# Mutating an antibody Fv against a Sphingomonadales excisionase

Target, an excisionase from Sphingomonadales (possibly a single domain): MGTTSTIEPIALPPKMAFAAIGVGVTKGYELIAAGELETFKIGRATRITTSSIKALVARRLEAQSKDAA

Starting antibody Fv, heavy and light variable domains: VH: QVQLVESGGGLVQPGGSLRLSCAASGLTISSNWMNWVRQAPGKGLEWVSVILRSGNTYYADSVKGRFTISRHNSKNTLYLEMNSLRPEDTAVYYCARFTIDSPGDEDVWGQGTTVTVSS VL: DIQLTQSPSSLSASVGDRVTITCQASQDIFFFLNWYQQKPGKAPKLLIYDATRLQTGVPSRFSASGSGTDFTFTISSLQPEDIATYYCQHTGSLSSPRSTFGGGTKVEIK

Here is the predicted structure of the unmutated complex.
Amino acid sequence: MGTTSTIEPIALPPKMAFAAIGVGVTKGYELIAAGELETFKIGRATRITTSSIKALVARRLEAQSKDAA
Amino acid sequence: QVQLVESGGGLVQPGGSLRLSCAASGLTISSNWMNWVRQAPGKGLEWVSVILRSGNTYYADSVKGRFTISRHNSKNTLYLEMNSLRPEDTAVYYCARFTIDSPGDEDVWGQGTTVTVSS
Amino acid sequence: DIQLTQSPSSLSASVGDRVTITCQASQDIFFFLNWYQQKPGKAPKLLIYDATRLQTGVPSRFSASGSGTDFTFTISSLQPEDIATYYCQHTGSLSSPRSTFGGGTKVEIK
Repeated sequence: MGTTSTIEPIALPPKMAFAAIGVGVTKGYELIAAGELETFKIGRATRITTSSIKALVARRLEAQSKDAA
Repeated sequence: QVQLVESGGGLVQPGGSLRLSCAASGLTISSNWMNWVRQAPGKGLEWVSVILRSGNTYYADSVKGRFTISRHNSKNTLYLEMNSLRPEDTAVYYCARFTIDSPGDEDVWGQGTTVTVSS
Repeated sequence: DIQLTQSPSSLSASVGDRVTITCQASQDIFFFLNWYQQKPGKAPKLLIYDATRLQTGVPSRFSASGSGTDFTFTISSLQPEDIATYYCQHTGSLSSPRSTFGGGTKVEIK
């Protein structure tokens, strides 16, 4: 049966999440503030959900070729 | 009740052409990233191509320039047009929706259609 | 392009054995890795997504760990119905929606 340590949404620390989407810290926190990335806290630590990271990646890939044209 | 059904496979000579179809029910082809994946006899899975919701397309290097992925939105059908076929293109071809662009959605795969490229 | 190196290519084990399969990516792919099971004559079935997350309806004897370049898939107690070939899959990144599969691991019962 689960304990508190076994109930964890799939999420990354900010540095890891920002690396996965190819942005720096400043842009990363701008994305959080804009609601583009979904977060929650574990104590004082911010975590970014993998579902919001995947959604962002998909949106960016959908937009790439229009920008290149 | 999501279902993908491939068709159009068959025997074709090297250098020939073939068009595969993937009819969808319970999902909308144009609202999803749709993929083709193939599997040669006794071999592993090989990703072939994807078409995004925007209509942008991407291909594996092994098929680039010879294969074209497309769709017909009102028929809710995905296509793979294969030209300049080679014996190494012999495989079962699956159409599939992966989870990457649809949070919470499950994978959906068709049953596959067999393409044999032989003299 | 991303290469996924899966080990071993095949294995035989007894019912009840713990089975471990590894997948190594040629570069950092973070958590963008899935595991599939494929039985003969059937399409692949998703077991694990986002490196570690068990798909709904998949038995708890299946698990996975890892991130970055080194990933591990485990069957804690092999059952007869687990005879299949298992594949890891990289599902794409910010730069490309292209996908890649590992070479597969054929699992048999002794």

The site centered on the target's helical stretch from T50 to E62, along with A19 to I21 and the loop residues I10 and L12. Antibody residues carry the prefix H: or L:, target residues carry none, and numbering runs sequentially along each chain. All structures and binding effects here came from prediction, not from laboratory tests.

In the starting model, the heavy chain surrounded E62 with H:W33, H:L52, H:R53 and H:S54. On the light chain, L:F30 lay against A19 and A20, L:F31 against L12, T50, I53 and K54, and L:D50 formed a salt bridge with K54. Each step mutated the incumbent, the best design so far, and was compared with it.

## Step 1: L:F30Y

With L:F30Y, the predicted association with the target seemed to deteriorate. The phenylalanine in CDR-L1 had rested on A19 and A20, whose methyl groups offer a small nonpolar surface. Tyrosine keeps the ring and adds a hydroxyl, which may have been awkward to accommodate in this setting. The variant had no reliable pose in which to check that idea, and the starting design stayed.

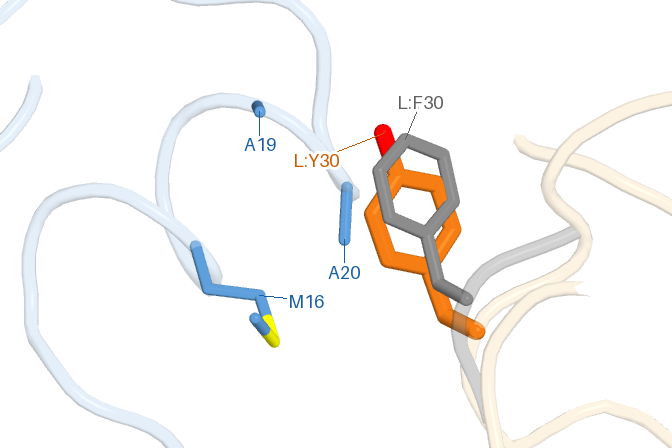
L:F30Y near M16, A19 and A20, with the old side chain in gray, the new one in orange and target residues in blue. The close-ups each come from a single predicted structure, whose polar contacts are dashed; only those that persist from model to model count as bonds in the text.

## Step 2: L:S93N

Consider L:S93N, which tended to improve predicted binding. Serine and asparagine both only grazed V57 and L61 from CDR-L3, so direct contacts did not explain the gain. Elsewhere, L:D50 acquired a hydrogen bond to T50, hinting at a small shift in how the light chain sat. This variant became the incumbent.

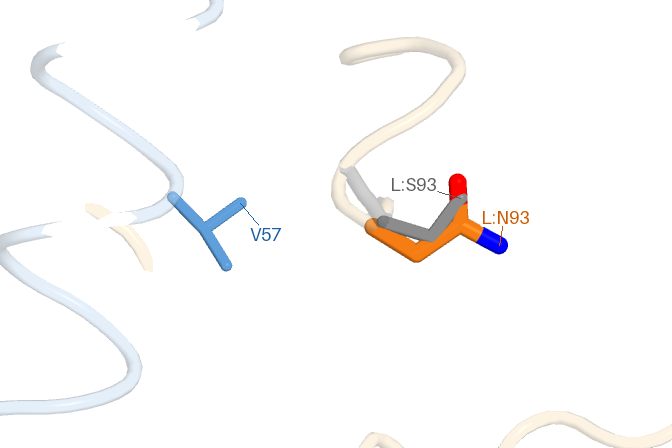
L:S93N beside target V57.

## Step 3: L:F30Y

Predicted binding with L:F30Y, now alongside L:N93, worsened sharply. Phenylalanine had still covered A19 and A20, and the tyrosine variant again could not be placed with confidence. The asparagine evidently had not made the hydroxyl easier to accept, and the mutation was dropped.

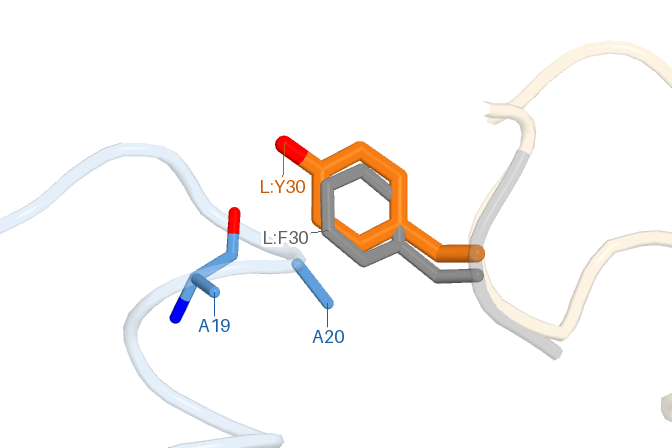
L:F30Y near A19 and A20, with the variant laid onto the earlier design's pose.

## Step 4: L:S95L

With L:S95L, the modelled association seemed to hold. Serine at this CDR-L3 position only skimmed L61 and Q64, and leucine did the same. A larger hydrophobic side chain usually pays off only when it gets buried, and this one apparently stayed at the rim. The incumbent was unchanged.

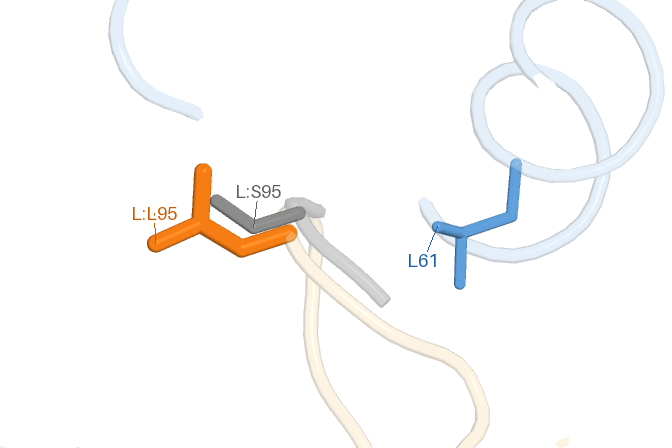
L:S95L beside target L61.

## Step 5: H:I100Q

Consider H:I100Q, which tended to worsen predicted binding severely. The CDR-H3 isoleucine had made only slight contact with K54 and V57, yet the glutamine variant had no dependable pose. Such light contact hardly explained the loss. The branched, nonpolar side chain may have supported the loop's shape in a way that flexible, polar glutamine could not. Isoleucine stayed.

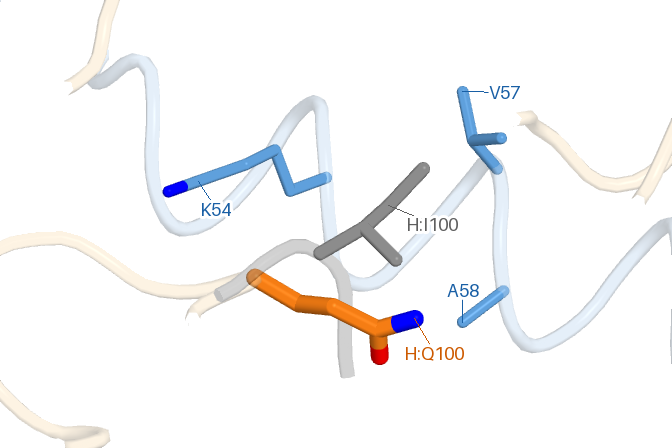
H:I100Q near K54, V57 and A58, with the variant laid onto the earlier design's pose.

## Step 6: H:S54D + H:I100H

Predicted binding with H:S54D + H:I100H fell steeply. H:S54 in CDR-H2 had hydrogen bonded to E62, and aspartate would bring a negative charge next to that glutamate. Histidine again put a polar side chain where H:I100 had brushed K54 and V57. Either change could have caused the uncertain docking that followed, and neither was kept.

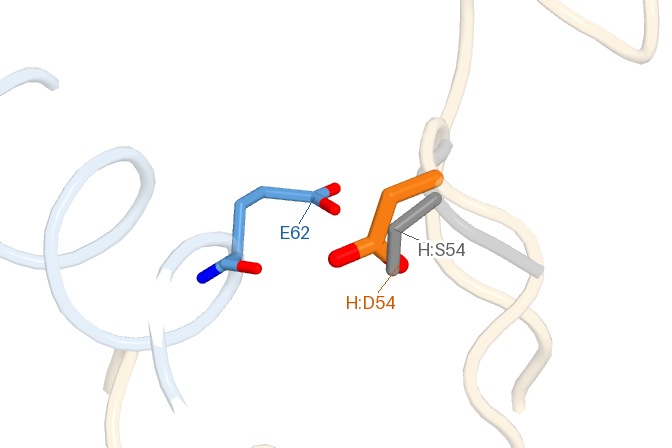
H:S54D beside E62, with the variant laid onto the earlier design's pose.

## Step 7: H:Y58I

With H:Y58I, the computed association seemed about the same. The CDR-H2 tyrosine had only just reached K66, and isoleucine made no consistent contact with the target. Losing the ring at no evident cost suggested that this edge of the interface contributed little. The incumbent stood.

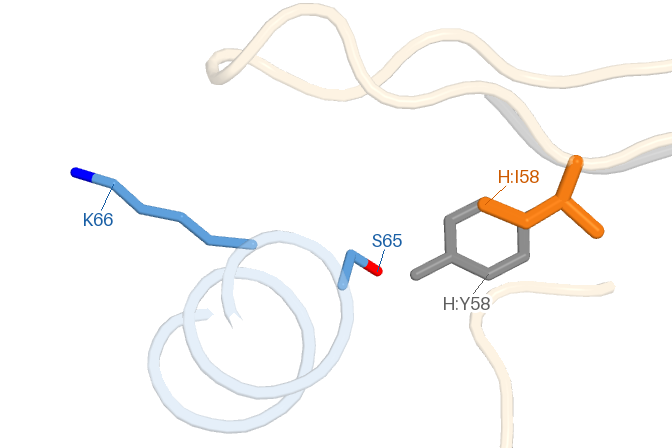
H:Y58I near S65 and K66.

## Step 8: H:D105W + L:F31Q

Consider H:D105W + L:F31Q, which tended to weaken predicted binding greatly. In the incumbent, H:D105 of CDR-H3 formed a salt bridge with K54, while L:F31 nestled among L12, T50, I53 and K54. The pair swapped a charge for a bulky ring and a well-seated ring for a polar amide. No trustworthy pose emerged, the blame could not be divided, and both mutations were discarded.

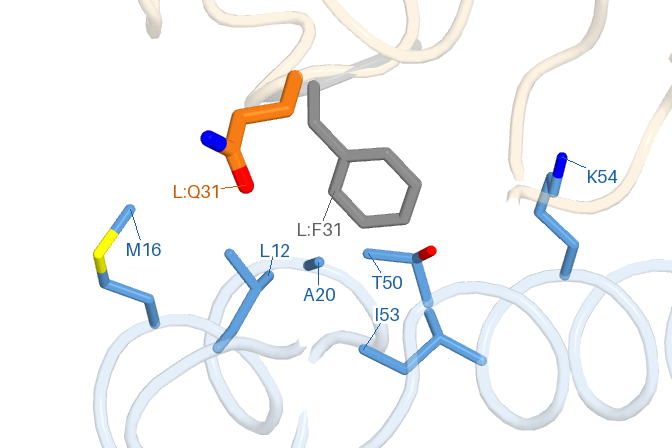
L:F31Q among L12, M16, A20, T50, I53 and K54, with the variant laid onto the earlier design's pose.

## Step 9: L:F32Y

Predicted binding with L:F32Y worsened markedly. This CDR-L1 phenylalanine had lightly touched A20, I53, K54 and V57, a mostly nonpolar neighborhood. An added hydroxyl there might have lacked room or a hydrogen bond partner, though the variant's placement was too uncertain to tell. Phenylalanine was retained.

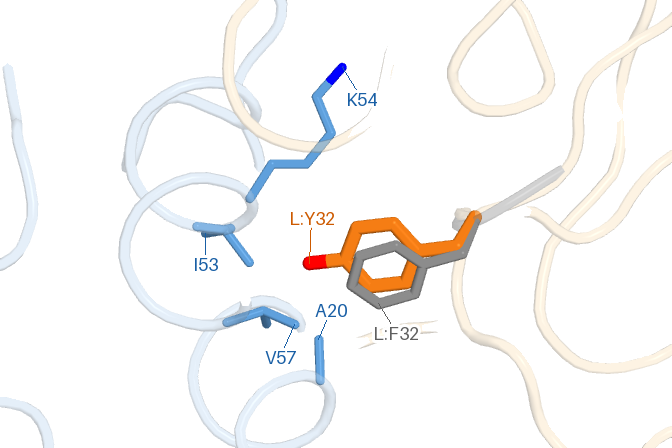
L:F32Y near A20, I53, K54 and V57, with the variant laid onto the earlier design's pose.

## Step 10: H:D105I

With H:D105I, the predicted association seemed to deteriorate badly, and the complex lost any well-defined arrangement. Isoleucine could not replace the aspartate's salt bridge to K54. Unlike step 8, this isolated the position, suggesting that this incumbent relied on the aspartate for charge pairing, for the shape of CDR-H3, or both. The mutation was rejected.

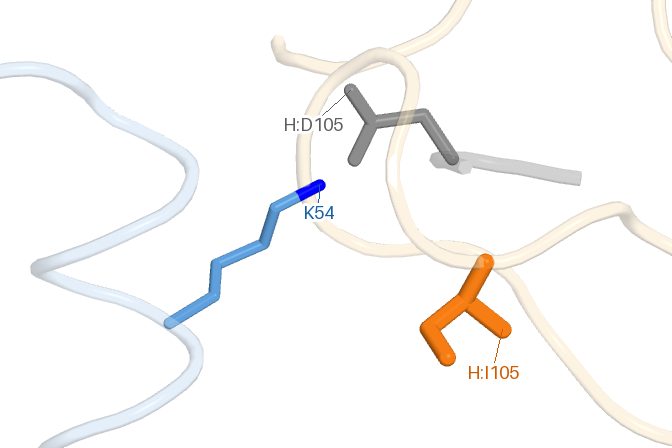
H:D105I beside K54, with the variant laid onto the earlier design's pose.

## Step 11: L:F30I

Consider L:F30I, which tended to worsen modelled binding. Isoleucine kept contact with A20 but gave up A19, and the L:D50 hydrogen bond to T50 disappeared. New salt bridges from H:K64 and L:R98 to D67, and a backbone hydrogen bond from L:L94 to Q64, did not compensate. A flat ring probably spanned the two alanines better than a short branched chain. The incumbent remained.

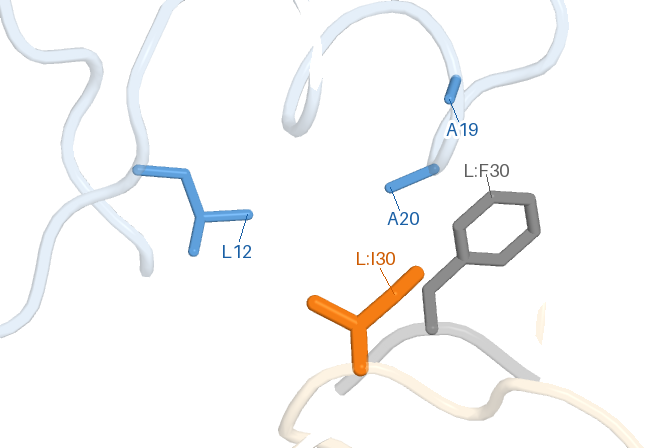
L:F30I near L12, A19 and A20.

## Step 12: L:G92L

Predicted binding with L:G92L improved. Glycine had made no lasting contact from CDR-L3, whereas leucine settled against K54 and V57, plausibly filling a space between the valine and the lysine's hydrocarbon stem.

CDR-H3 also engaged differently. The H:I100 backbone hydrogen bonded to K54, H:D101 met A55, and H:P103 met S51. The H:D105 salt bridge to K54 and the L:L94 contact with R60 were lost, so that bridge was not needed in every arrangement. This variant became the incumbent.

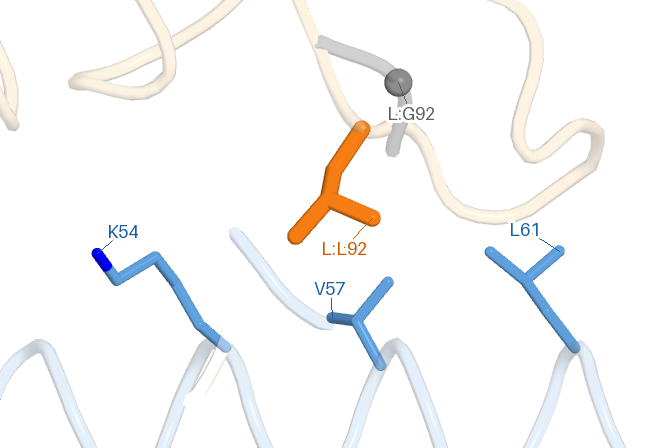
L:G92L near K54, V57 and L61.

## Step 13: L:F30Y

With L:F30Y on the new incumbent, the predicted association seemed to hold. Tyrosine covered A19 and A20 and hydrogen bonded to the A19 backbone, while L:F32 lost its packing against A20. The mutation that had hurt in steps 1 and 3 was now tolerated, perhaps because L:L92 had steadied the interface. Without a clear gain, it was not adopted.

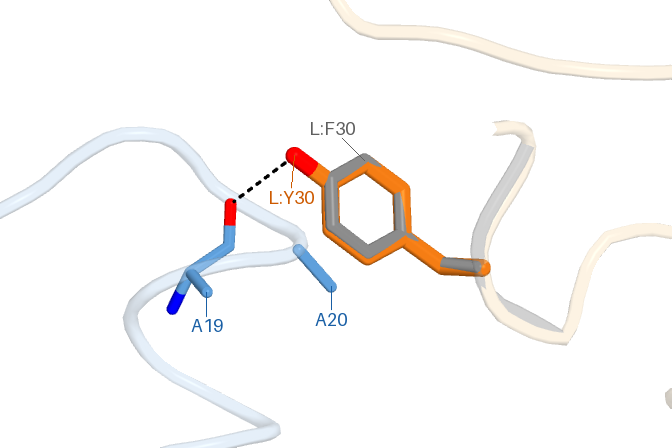
L:F30Y near A19 and A20, with the old binder laid onto the new pose.

## Step 14: H:T99G + L:L92G

Consider H:T99G + L:L92G, which tended to worsen predicted binding drastically. The reversion removed the leucine lying against K54 and V57, while H:T99 had been only marginally in contact with K54. No convincing pose remained. Reverting the leucine alone would have restored the step 2 design, which did dock, so the extra glycine probably contributed, perhaps by loosening CDR-H3. Neither change was carried forward.

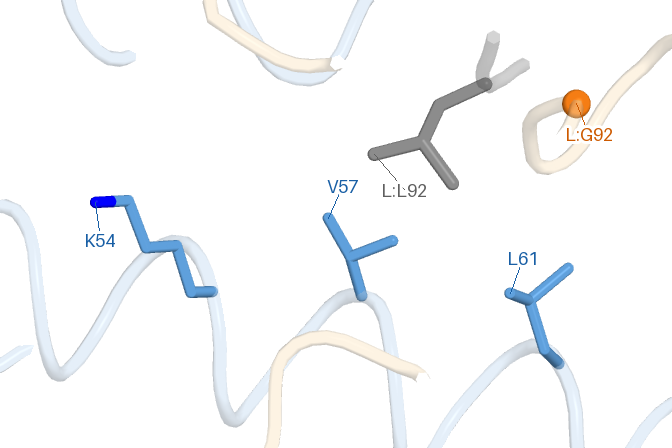
L:L92G near K54, V57 and L61.

## Step 15: L:F30Y + L:L94H

Predicted binding with L:F30Y + L:L94H improved. Tyrosine lay on A19 and A20 as phenylalanine had. In CDR-L3, leucine had contacted I21 and V57, whereas histidine met I21 and G22, where the lack of a side chain may suit a flat ring. H:W33 gained packing against E62, and H:S54 lost its hydrogen bonds to that residue.

Tyrosine alone had been neutral in step 13, which pointed to the histidine or the combination, but L:L94H was never tested by itself. Both mutations were kept.

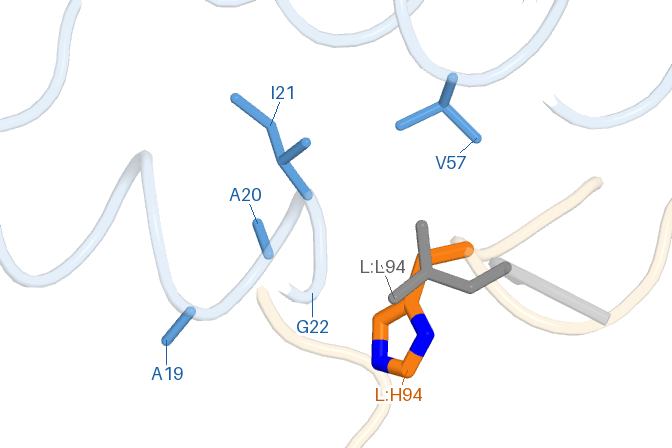
L:L94H near A19, A20, I21, G22 and V57.

## The final design

The step 15 variant was the best overall: VH: QVQLVESGGGLVQPGGSLRLSCAASGLTISSNWMNWVRQAPGKGLEWVSVILRSGNTYYADSVKGRFTISRHNSKNTLYLEMNSLRPEDTAVYYCARFTIDSPGDEDVWGQGTTVTVSS VL: DIQLTQSPSSLSASVGDRVTITCQASQDIYFFLNWYQQKPGKAPKLLIYDATRLQTGVPSRFSASGSGTDFTFTISSLQPEDIATYYCQHTLNHSSPRSTFGGGTKVEIK

It carried L:F30Y + L:G92L + L:S93N + L:L94H, all on the light chain. Its interface was confidently modelled, and its predicted binding was far better than that of the start.

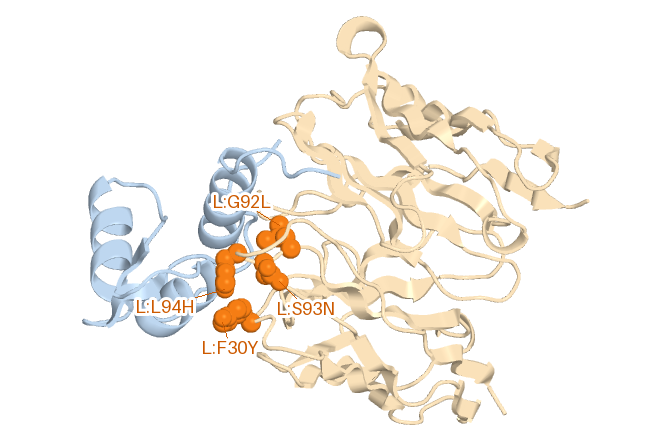
The whole final complex, with the target in pale blue, the binder in pale orange and the side chains that differ from the start as orange spheres.

## What this target wants from a binder

The predictions favored nonpolar cover along the main helix and its neighboring patch. That meant phenylalanines at L:31 and L:32 around A20, I53 and K54, leucine at L:92 against V57, and H:W33 and L:P97 against L61. An aromatic ring suited L:30 over A19 and A20, with tyrosine tolerated only once L:L92 was present. In that company, histidine at L:94 fitted beside I21 and G22, and asparagine was preferred to serine at L:93.

The favored models also paired the target's charges, K54 with L:D50 and E62 with H:R53, although neither binder residue was mutated to test its importance.

The predictions argued against polar replacements for H:I100, hydrophobic ones for H:D105, tyrosine at L:32 and isoleucine at L:30, all tried before L:L92 arrived. An acid beside E62, glutamine at L:31 and glycine at H:99 looked risky but were only tested in pairs. The substitutions at the rim positions H:58 and L:95 made little predicted difference.